Side-chain substitutions in a nanobody against a Piscirickettsia salmonis copper export regulator

A tyrosine on a short strand of the Piscirickettsia salmonis copper export regulator offers a binder both its ring for packing and its backbone for hydrogen bonds. The starting nanobody pairs with this strand through CDR2 and the adjoining framework, while CDR3 meets a nearby helix.

Target sequence: MAIRFYEKKGLLPKARRAANGYRYYHADVLKQLSLINNAKKAGFSLAEVRELIDLSQAKEKTASAVKKQLAEKITEVKEKITALMAVERSLTHLNATCSGQMPASVCPIIQKLSSNKKAEDG

Starting nanobody: QVQLQESGGGLVQAGGSLRLSCAASGRTSSIYWIAWFRQTPGKEREFVAAIIWREDVLLYADSVKGRLTISRGNAKNTVSLQMNVLKPDDTAVYYCAAFTDIGLTGESYWGQGTQVTVSS

The predicted pose of the binder on its target:
């Protein structure tokens, strides 16, 4: 992910310029980058990431707010894991319905994927 | 699958300079950033400086305050740490480390370290 993007969004302090054209940051930026990267991978929005950064810098002076936000995200991630496991099992079952010894046009995988279903799965 | 080899350590008088080098080999395309750490006996390993390979970004700890400079080395897949105005407090084993990502995911690879000793 581009560090310049995070700087422009105010998630990182402004860099100093080195003589060779490199951008220079204090080492504390590594902590901010780690927080941003981990939170993004965990499904936090950019607004939620900004809130976490503000809390990590002790602007609110309370760890309970950090714990609450984290607990809510843990619940969301657990729900996503459960949903993905269900998808994995469905795909595994679907894959088992086709021996691979038939024309693709009549394969149960193709038949199921071609079914006209509304976005009932979300 | 990344191997790191440090070099350039040694004994130097206070006020002197050293240039450390770190050569990476193996699956070097997986490296996202490379850092120098140092450790003195009885203390925890301390971050010194890093270069984020893919972003051309440099990071420095407060403790080095412009005396140490990280840069790409002259040879391919190398990183240098120029150390100037050395103090006895800079005495430590210096480790080069390579990381495939930032944060909780990713792998880290470490060199065996090179000793830097600064005498008064």
């Amino acid at each position: 992910m581009a560090i310049r993007f995070y700087e422009k969004k105010g998630l990182l302090p402004k860099a100093r310029r080195a003589a060779n054209g490199y951008r220079y940051y204090h080492a504390d930026v590594l902590k901010q980058l780690s927080l941003i990267n981990n939170a993004k991978k965990a499904g936090f929005s950019l607004a939620e990431v900004r809130e976490l950064i503000d809390l990590s810098q002790a602007k609110e002076k309370t760890a309970s707010a950090v714990k609450k936000q984290l607990a809510e995200k843990i619940t969301e991630v657990k729900e996503k894991i459960t949903a993905l496991m269900a998808v994995e099992r469905s795909l595994t079952h679907l894959n088992a319905t086709c021996s691979g010894q038939m024309p693709a046009s009549v394969c149960p995988i193709i038949q199921k994927l071609s079914s006209n279903k509304k976005a009932e799965d979300g | 699958q990344v191997q790191l080899q440090e070099s350039g350590g040694g004994l130097v008088q206070a006020g002197g300079s050293l240039r450390l080098s770190c050569a990476a080999s193996g699956r070097t395309s997986s490296i996202y950033w490379i850092a120098w750490f140092r450790q003195t006996p009885g203390k925890e390993r301390e971050f010194v400086a890093a270069i984020i390979w893919r972003e051309d970004v440099l990071l420095y700890a407060d403790s080095v305050k412009g005396r140490l400079t990280i840069s790409r080395g002259n040879a391919k897949n190398t990183v240098s740490l120029q150390m100037n105005v050395l103090k006895p407090d800079d005495t430590a084993v210096y480790y080069c480390a390579a990381f495939t990502d930032i944060g909780l995911t990713g792998e880290s690879y470490w060199g065996q370290g090179t000793q830097v000793t600064v005498s008064s």

Numbering is sequential along each chain, with no antibody scheme, making that tyrosine target Tyr25. All structures and binding outcomes here are computer predictions, not measurements. Each mutant derives from the running best, initially the starting nanobody.

The first mutant changes binder Asp56 to Trp and Leu59 to Asp. Asp56 touches target Tyr22 and pairs with the Arg23 backbone, while Leu59 rests on target Tyr25, Val29 and Leu30. The mutant is a far poorer predicted binder. No reliable pose emerges, plausibly because a charge now faces a hydrophobic patch.

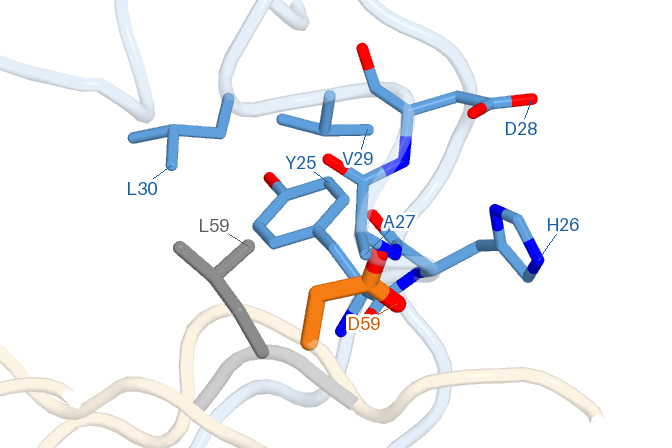
Leu59 to Asp, overlaid on the earlier pose near target Tyr25, Val29 and Leu30, with the old side chain gray, the new orange and target residues blue. Here and below, any dashes link polar atoms that lie close in one sampled model; only those that persist from model to model count as bonds in the text.

Next, binder Ser29, which has no steady contact, becomes Asp, and Leu59, on that patch, becomes Ile. The pair is predicted to stabilize the complex and enters the running best. Ile59 meets target Ala27, Val29 and Leu30, while Asp29 finds no partner. A better fit of the branched isoleucine is plausible, though neither substitution is isolated.

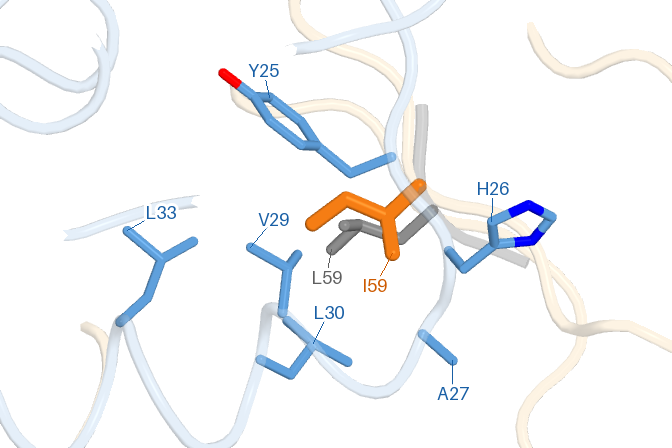
Leu59 to Ile beside target Ala27, Val29 and Leu30.

Binder Glu55 to Met, Ile59 to Met and Leu104 to Ala come together. Glu55 touches target Ala2 and Ile3, bonding to the latter's backbone, Ile59 covers the hydrophobic patch, and Leu104 contacts target Asn38. The result is expected to be a much weaker binder. It cannot be placed with confidence, leaving the cause open.

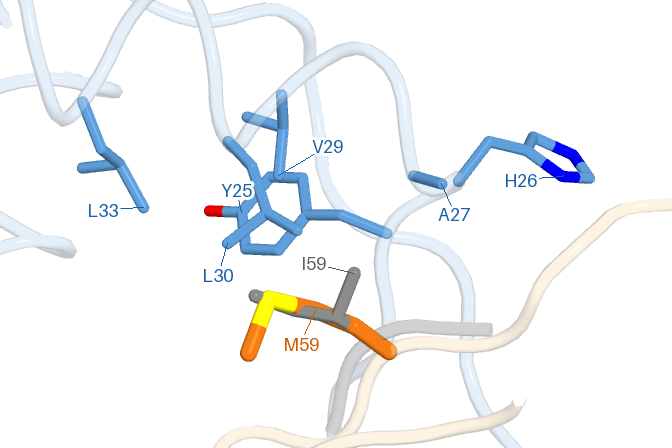
Ile59 to Met, overlaid on the earlier pose near target Val29 and Leu30.

Another mutant combines binder Leu58 to Phe, Ile59 to Trp and Thr105 to Ser. Leu58 lies against target Tyr22 and Tyr24, Ile59 occupies its patch, and Thr105 hydrogen-bonds to target Lys41. These substitutions are predicted to destabilize the complex greatly. No dependable pose remains, perhaps because the larger rings crowd the paired strands.

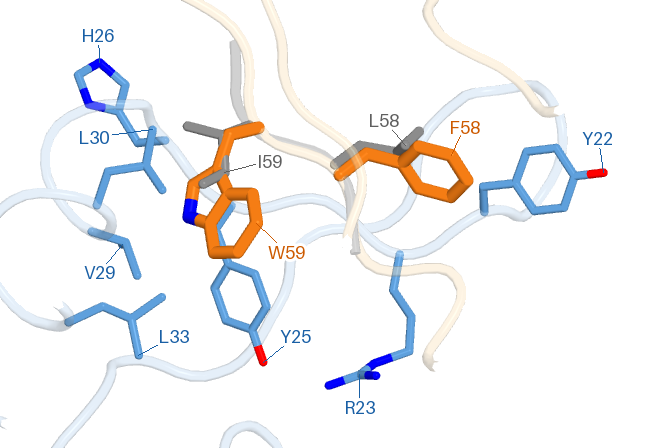
Ile59 to Trp and Leu58 to Phe near target Tyr22, Tyr25 and Leu30.

In CDR3, Asp101 goes to Tyr and Thr105 to Ser. Asp101 hydrogen-bonds to target Asn37 and forms a salt bridge with Lys41, also the partner of binder Thr105. This is a poorer predicted binder. Tyr101 leans on target Asn37, and Ser105 only grazes target Ser34 and Asn38, so losing the lysine contacts is the likely cost.

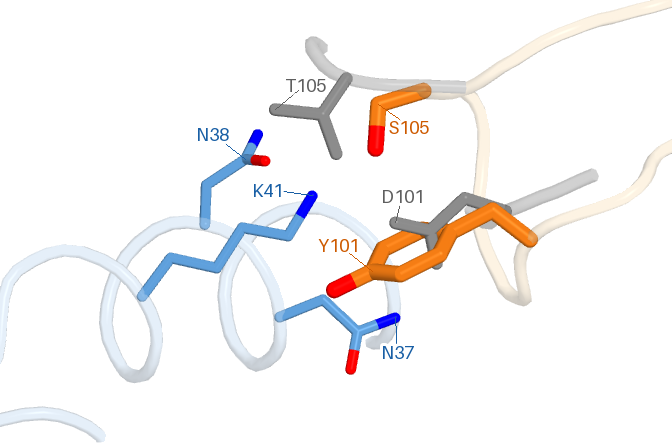
Asp101 to Tyr and Thr105 to Ser with target Asn37, Asn38 and Lys41.

Binder Glu55, which bonds to the target Ile3 backbone, now changes to Met alone. A much weaker binder is expected, and no credible pose is found. The carboxylate probably satisfies exposed backbone amides at the start of the target's first helix, as methionine cannot. This substitution could by itself account for the earlier triple mutant containing it.

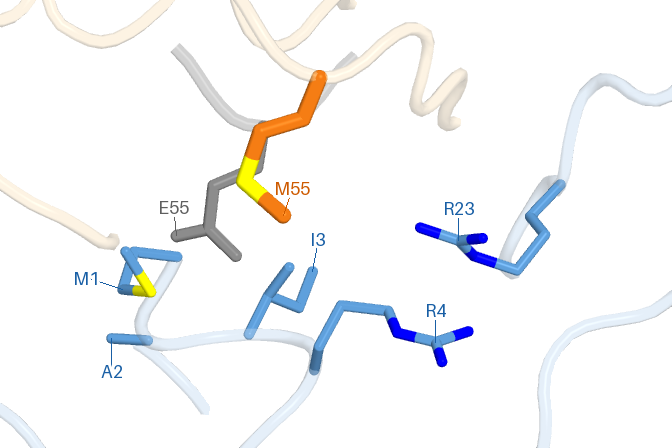
Glu55 to Met beside target Ala2, Ile3 and Arg4.

Binder Ile59 to Trp is also tested singly, at its contact with target Ala27, Val29 and Leu30. It is predicted to destabilize the complex severely. The nanobody has no settled placement, suggesting that an indole is too bulky here despite being hydrophobic.

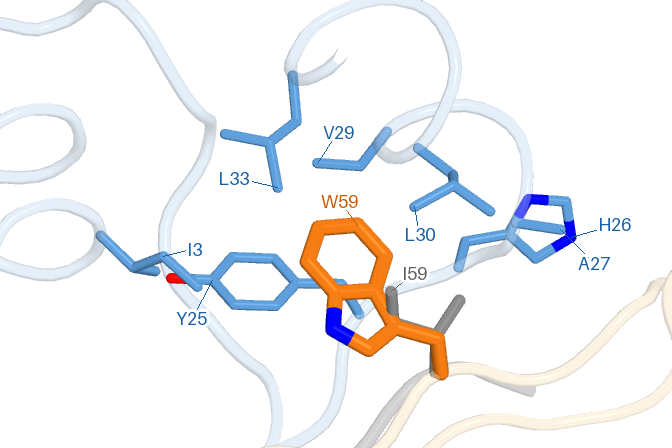
Ile59 to Trp among target Tyr25, Ala27, Val29 and Leu30.

The next mutant takes binder Tyr32 to Phe, Ile52 to Met and Gly103 to Leu. Tyr32 touches target Met1, Ile52 touches target Ile3, and Gly103 skims target Ser34 and Asn38. It is expected to be a weaker binder. Met52 keeps its partner, Phe32 loses its own, and Leu103 reaches target Leu33, Ser34 and Asn37. Binder Glu55 and Asp101 lose their hydrogen bonds to target Ile3 and Asn37, which may outweigh the added packing.

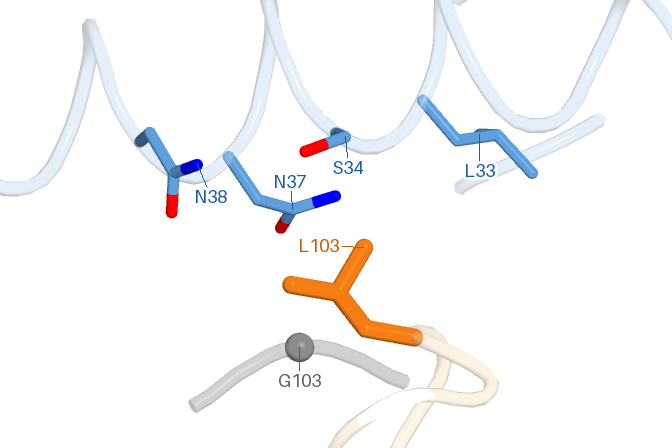
Gly103 to Leu near target Leu33, Ser34 and Asn37, with the old binder overlaid on the new pose.

Binder Leu58 to Phe, Ile59 to Glu and Leu104 to Phe alter residues that meet, respectively, the target's strand tyrosines, hydrophobic patch and Asn38. The combination is a far poorer predicted binder and yields no trustworthy pose. An acid at position 59 is again suspect, although the phenylalanines may contribute.

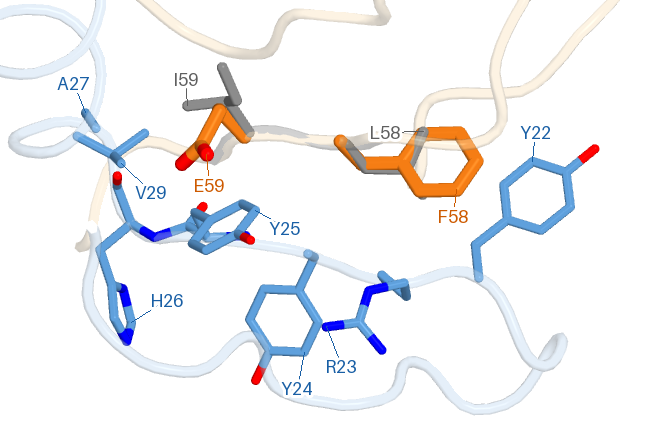
Ile59 to Glu and Leu58 to Phe, overlaid on the earlier pose near target Tyr22, Tyr24 and Val29.

Changing binder Tyr32 to Met removes a ring that touches target Met1. Predicted binding is about the same. Met32 makes no steady contact and binder Thr105 loses its bond to target Lys41, so both interactions appear dispensable. Tyr32 stays.

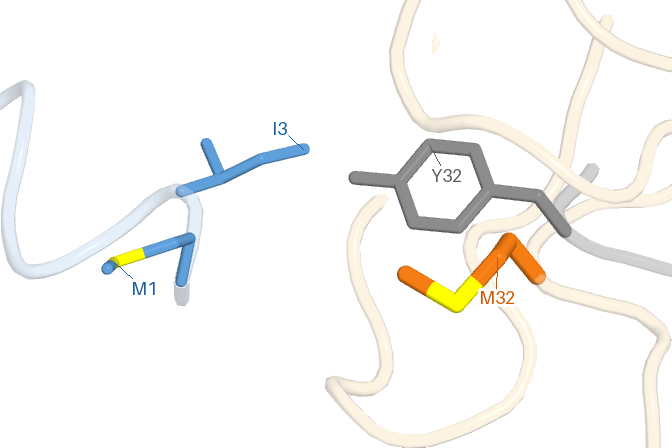
Tyr32 to Met near target Met1 and Ile3.

Binder Asp56 to Pro, Thr100 to Pro and Gly103 to Asp follow. In the running best, Asp56 only brushes target Tyr22 and Arg23, Thr100 has no steady partner, and Gly103 skims target Ser34 and Asn38. The mutant is expected to be a stronger binder, and all three substitutions are carried forward. Pro56 packs against target Tyr22 and pairs with the Arg23 backbone, Asp103 hydrogen-bonds to target Ser34 and touches Asn37, and Pro100 stays off the interface. Target Ile3 loses binder Glu55 but gains Tyr32 and Trp33. The prolines may stiffen their loops while the aspartate suits the polar helix face, but their shares cannot be separated.

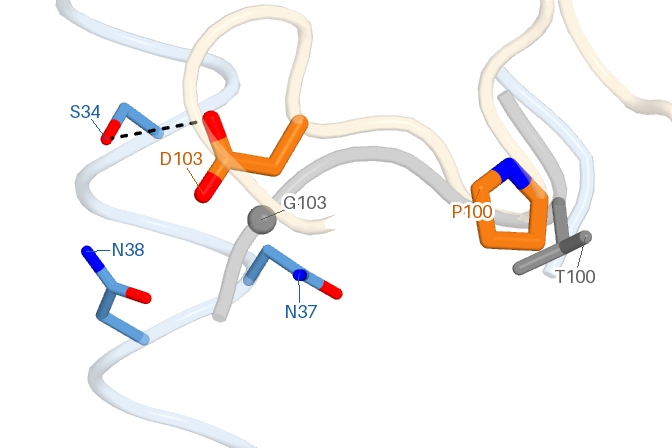
Gly103 to Asp and Thr100 to Pro with target Ser34, Asn37 and Asn38, the old binder overlaid on the new pose.

Binder Val57, resting on target Tyr25, becomes Thr. The predicted stability hardly moves, and valine is retained. Threonine keeps the tyrosine contact, probably because the two side chains share a shape.

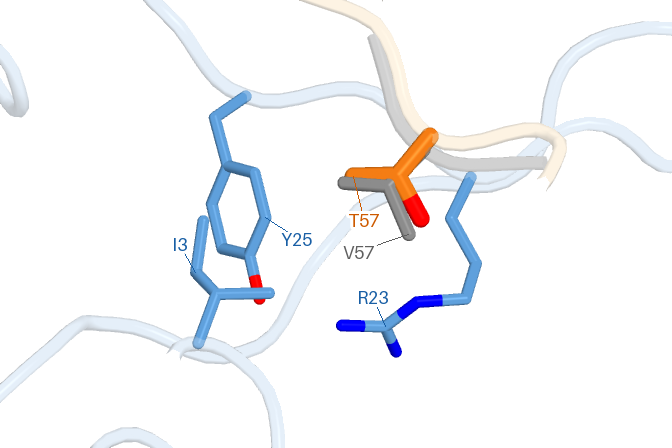
Val57 to Thr beside target Ile3, Arg23 and Tyr25.

Binder Ile52 to Ser shortens a side chain that lies against target Ile3. This gives a better predicted binder, which becomes the running best. Ser52 has no steady contact, but binder Glu55 now bonds to the backbone of target Ala2 and Ile3, and binder Tyr32 packs against that isoleucine. The smaller residue may let its neighbors settle onto the helix end.

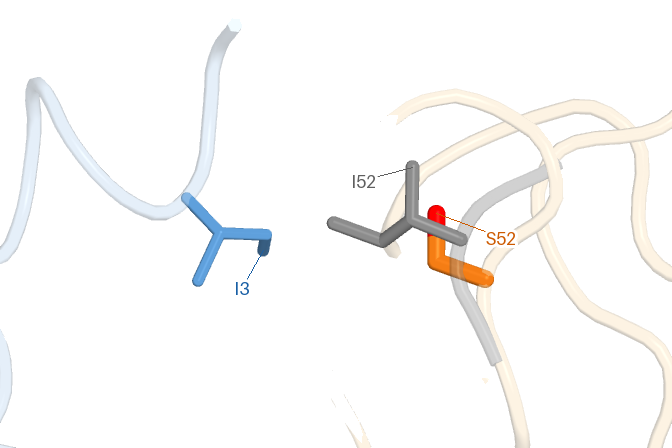
Ile52 to Ser near target Ile3.

Binder Val57 to Thr recurs in this background, where the valine touches target Ile3, Arg23 and Tyr25. Expected binding is again essentially unchanged, so Val57 remains. Thr57 keeps target Tyr25 and hydrogen-bonds to Arg23, perhaps offsetting the lost packing.

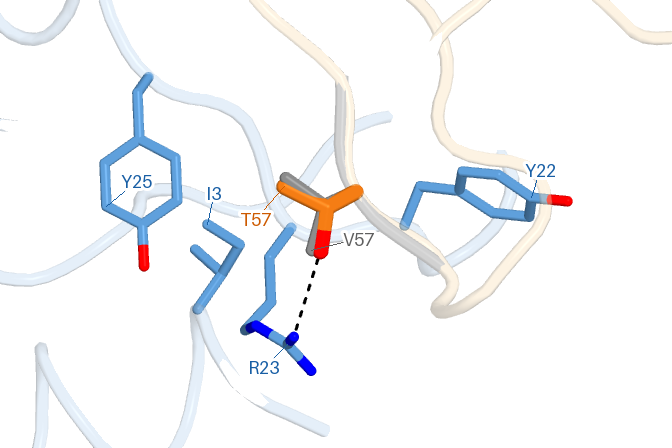
Val57 to Thr with target Ile3, Tyr22, Arg23 and Tyr25.

Binder Glu55 to Asp, Leu58 to Met and Asp101 to Leu are then combined. Glu55 bonds to the backbone of target Ala2, Ile3 and Arg4, Leu58 contacts target Tyr22 and Tyr24, and Asp101 engages target Asn37 and Lys41. The set is predicted to destabilize the complex. Met58 preserves the leucine's contacts, but Asp55 scarcely reaches the target and Leu101 has no steady partner. Shortening one acid and removing the other probably explains the decline.

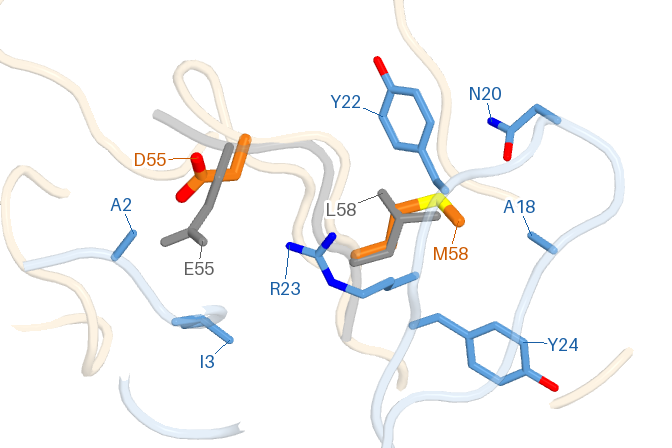
Leu58 to Met and Glu55 to Asp near target Ala2, Ile3, Tyr22 and Tyr24.

Binder Leu58, on target Tyr22 and Tyr24, goes to Ser, while binder Asp103, bonded to target Ser34, goes to Glu. A weaker binder is expected. Ser58 retains the backbone pairing but loses the ring contacts. Glu103 shifts to target Asn37 and a salt bridge with Lys41, and binder Thr105 also lets go of target Ser34. The new bridge apparently does not repay these losses.

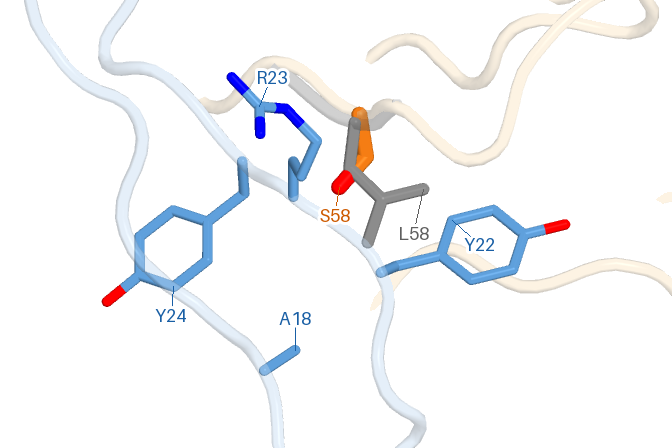
Leu58 to Ser beside target Tyr22, Arg23 and Tyr24.

Binder Trp53, which has no steady target contact, becomes Thr. The mutant is a comparable predicted binder and is not carried forward. Thr53 likewise has no partner, consistent with a position outside the interface.

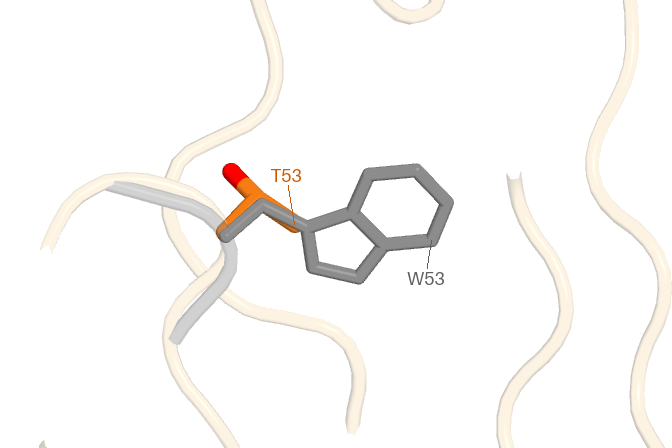
Trp53 to Thr, with no target residue close enough to draw.

Binder Tyr32 to Phe, Pro56 to Arg and Leu58 to Tyr replace side chains that touch target Ile3, Tyr22, and both Tyr22 and Tyr24, respectively. Predicted binding stays level, and the running best stands. Packing and backbone pairing persist, Tyr58 adds a hydrogen bond to target Asn20, and binder Glu55 loses its bond to target Arg4. Position 58 thus appears able to accommodate a ring.

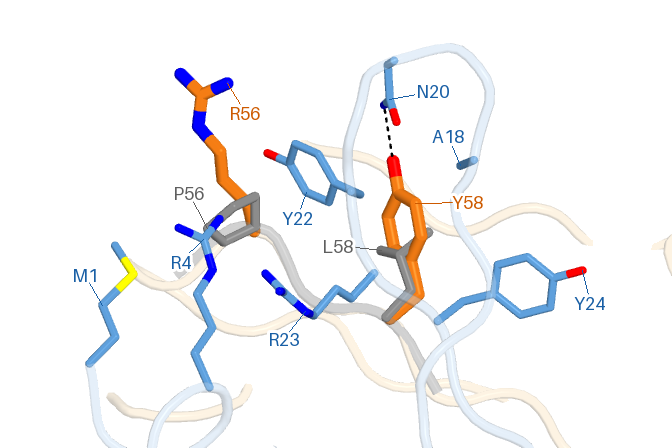
Leu58 to Tyr and Pro56 to Arg near target Asn20, Tyr22 and Tyr24.

The overall best design carries Ser29 to Asp, Ile52 to Ser, Asp56 to Pro, Leu59 to Ile, Thr100 to Pro and Gly103 to Asp. It is a far better predicted binder than the start, although its modelled interface is only moderately confident.

Final nanobody: QVQLQESGGGLVQAGGSLRLSCAASGRTDSIYWIAWFRQTPGKEREFVAAISWREPVLIYADSVKGRLTISRGNAKNTVSLQMNVLKPDDTAVYYCAAFPDIDLTGESYWGQGTQVTVSS

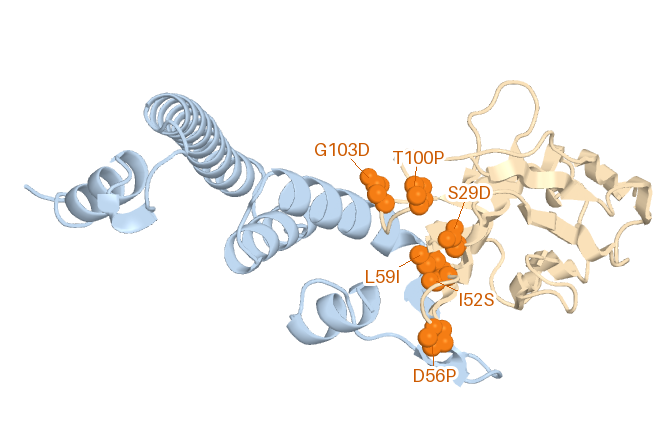
The final complex, with the target pale blue, the binder pale orange and side chains that differ from the start as orange spheres.

The predictions favor a binder whose backbone at positions 56, 58 and 60 pairs with target Arg23, Tyr25 and Ala27. Along this stretch, proline suits binder position 56, position 58 appears to need enough bulk to cover target Tyr22 and Tyr24, and position 59 prefers a compact hydrophobe such as isoleucine. Acids serve on either side: binder Glu55 caps the target's first helix, apparently helped by a small residue at 52, and binder Asp101 and Asp103 meet target Ser34, Asn37 and Lys41. Binder positions 32, 53 and 57 tolerate the single substitutions tried. The predictions most clearly disfavor methionine at 55 and tryptophan at 59 and, from combined substitutions only, an acid at 59, serine at 58 and loss of the carboxylate at 101.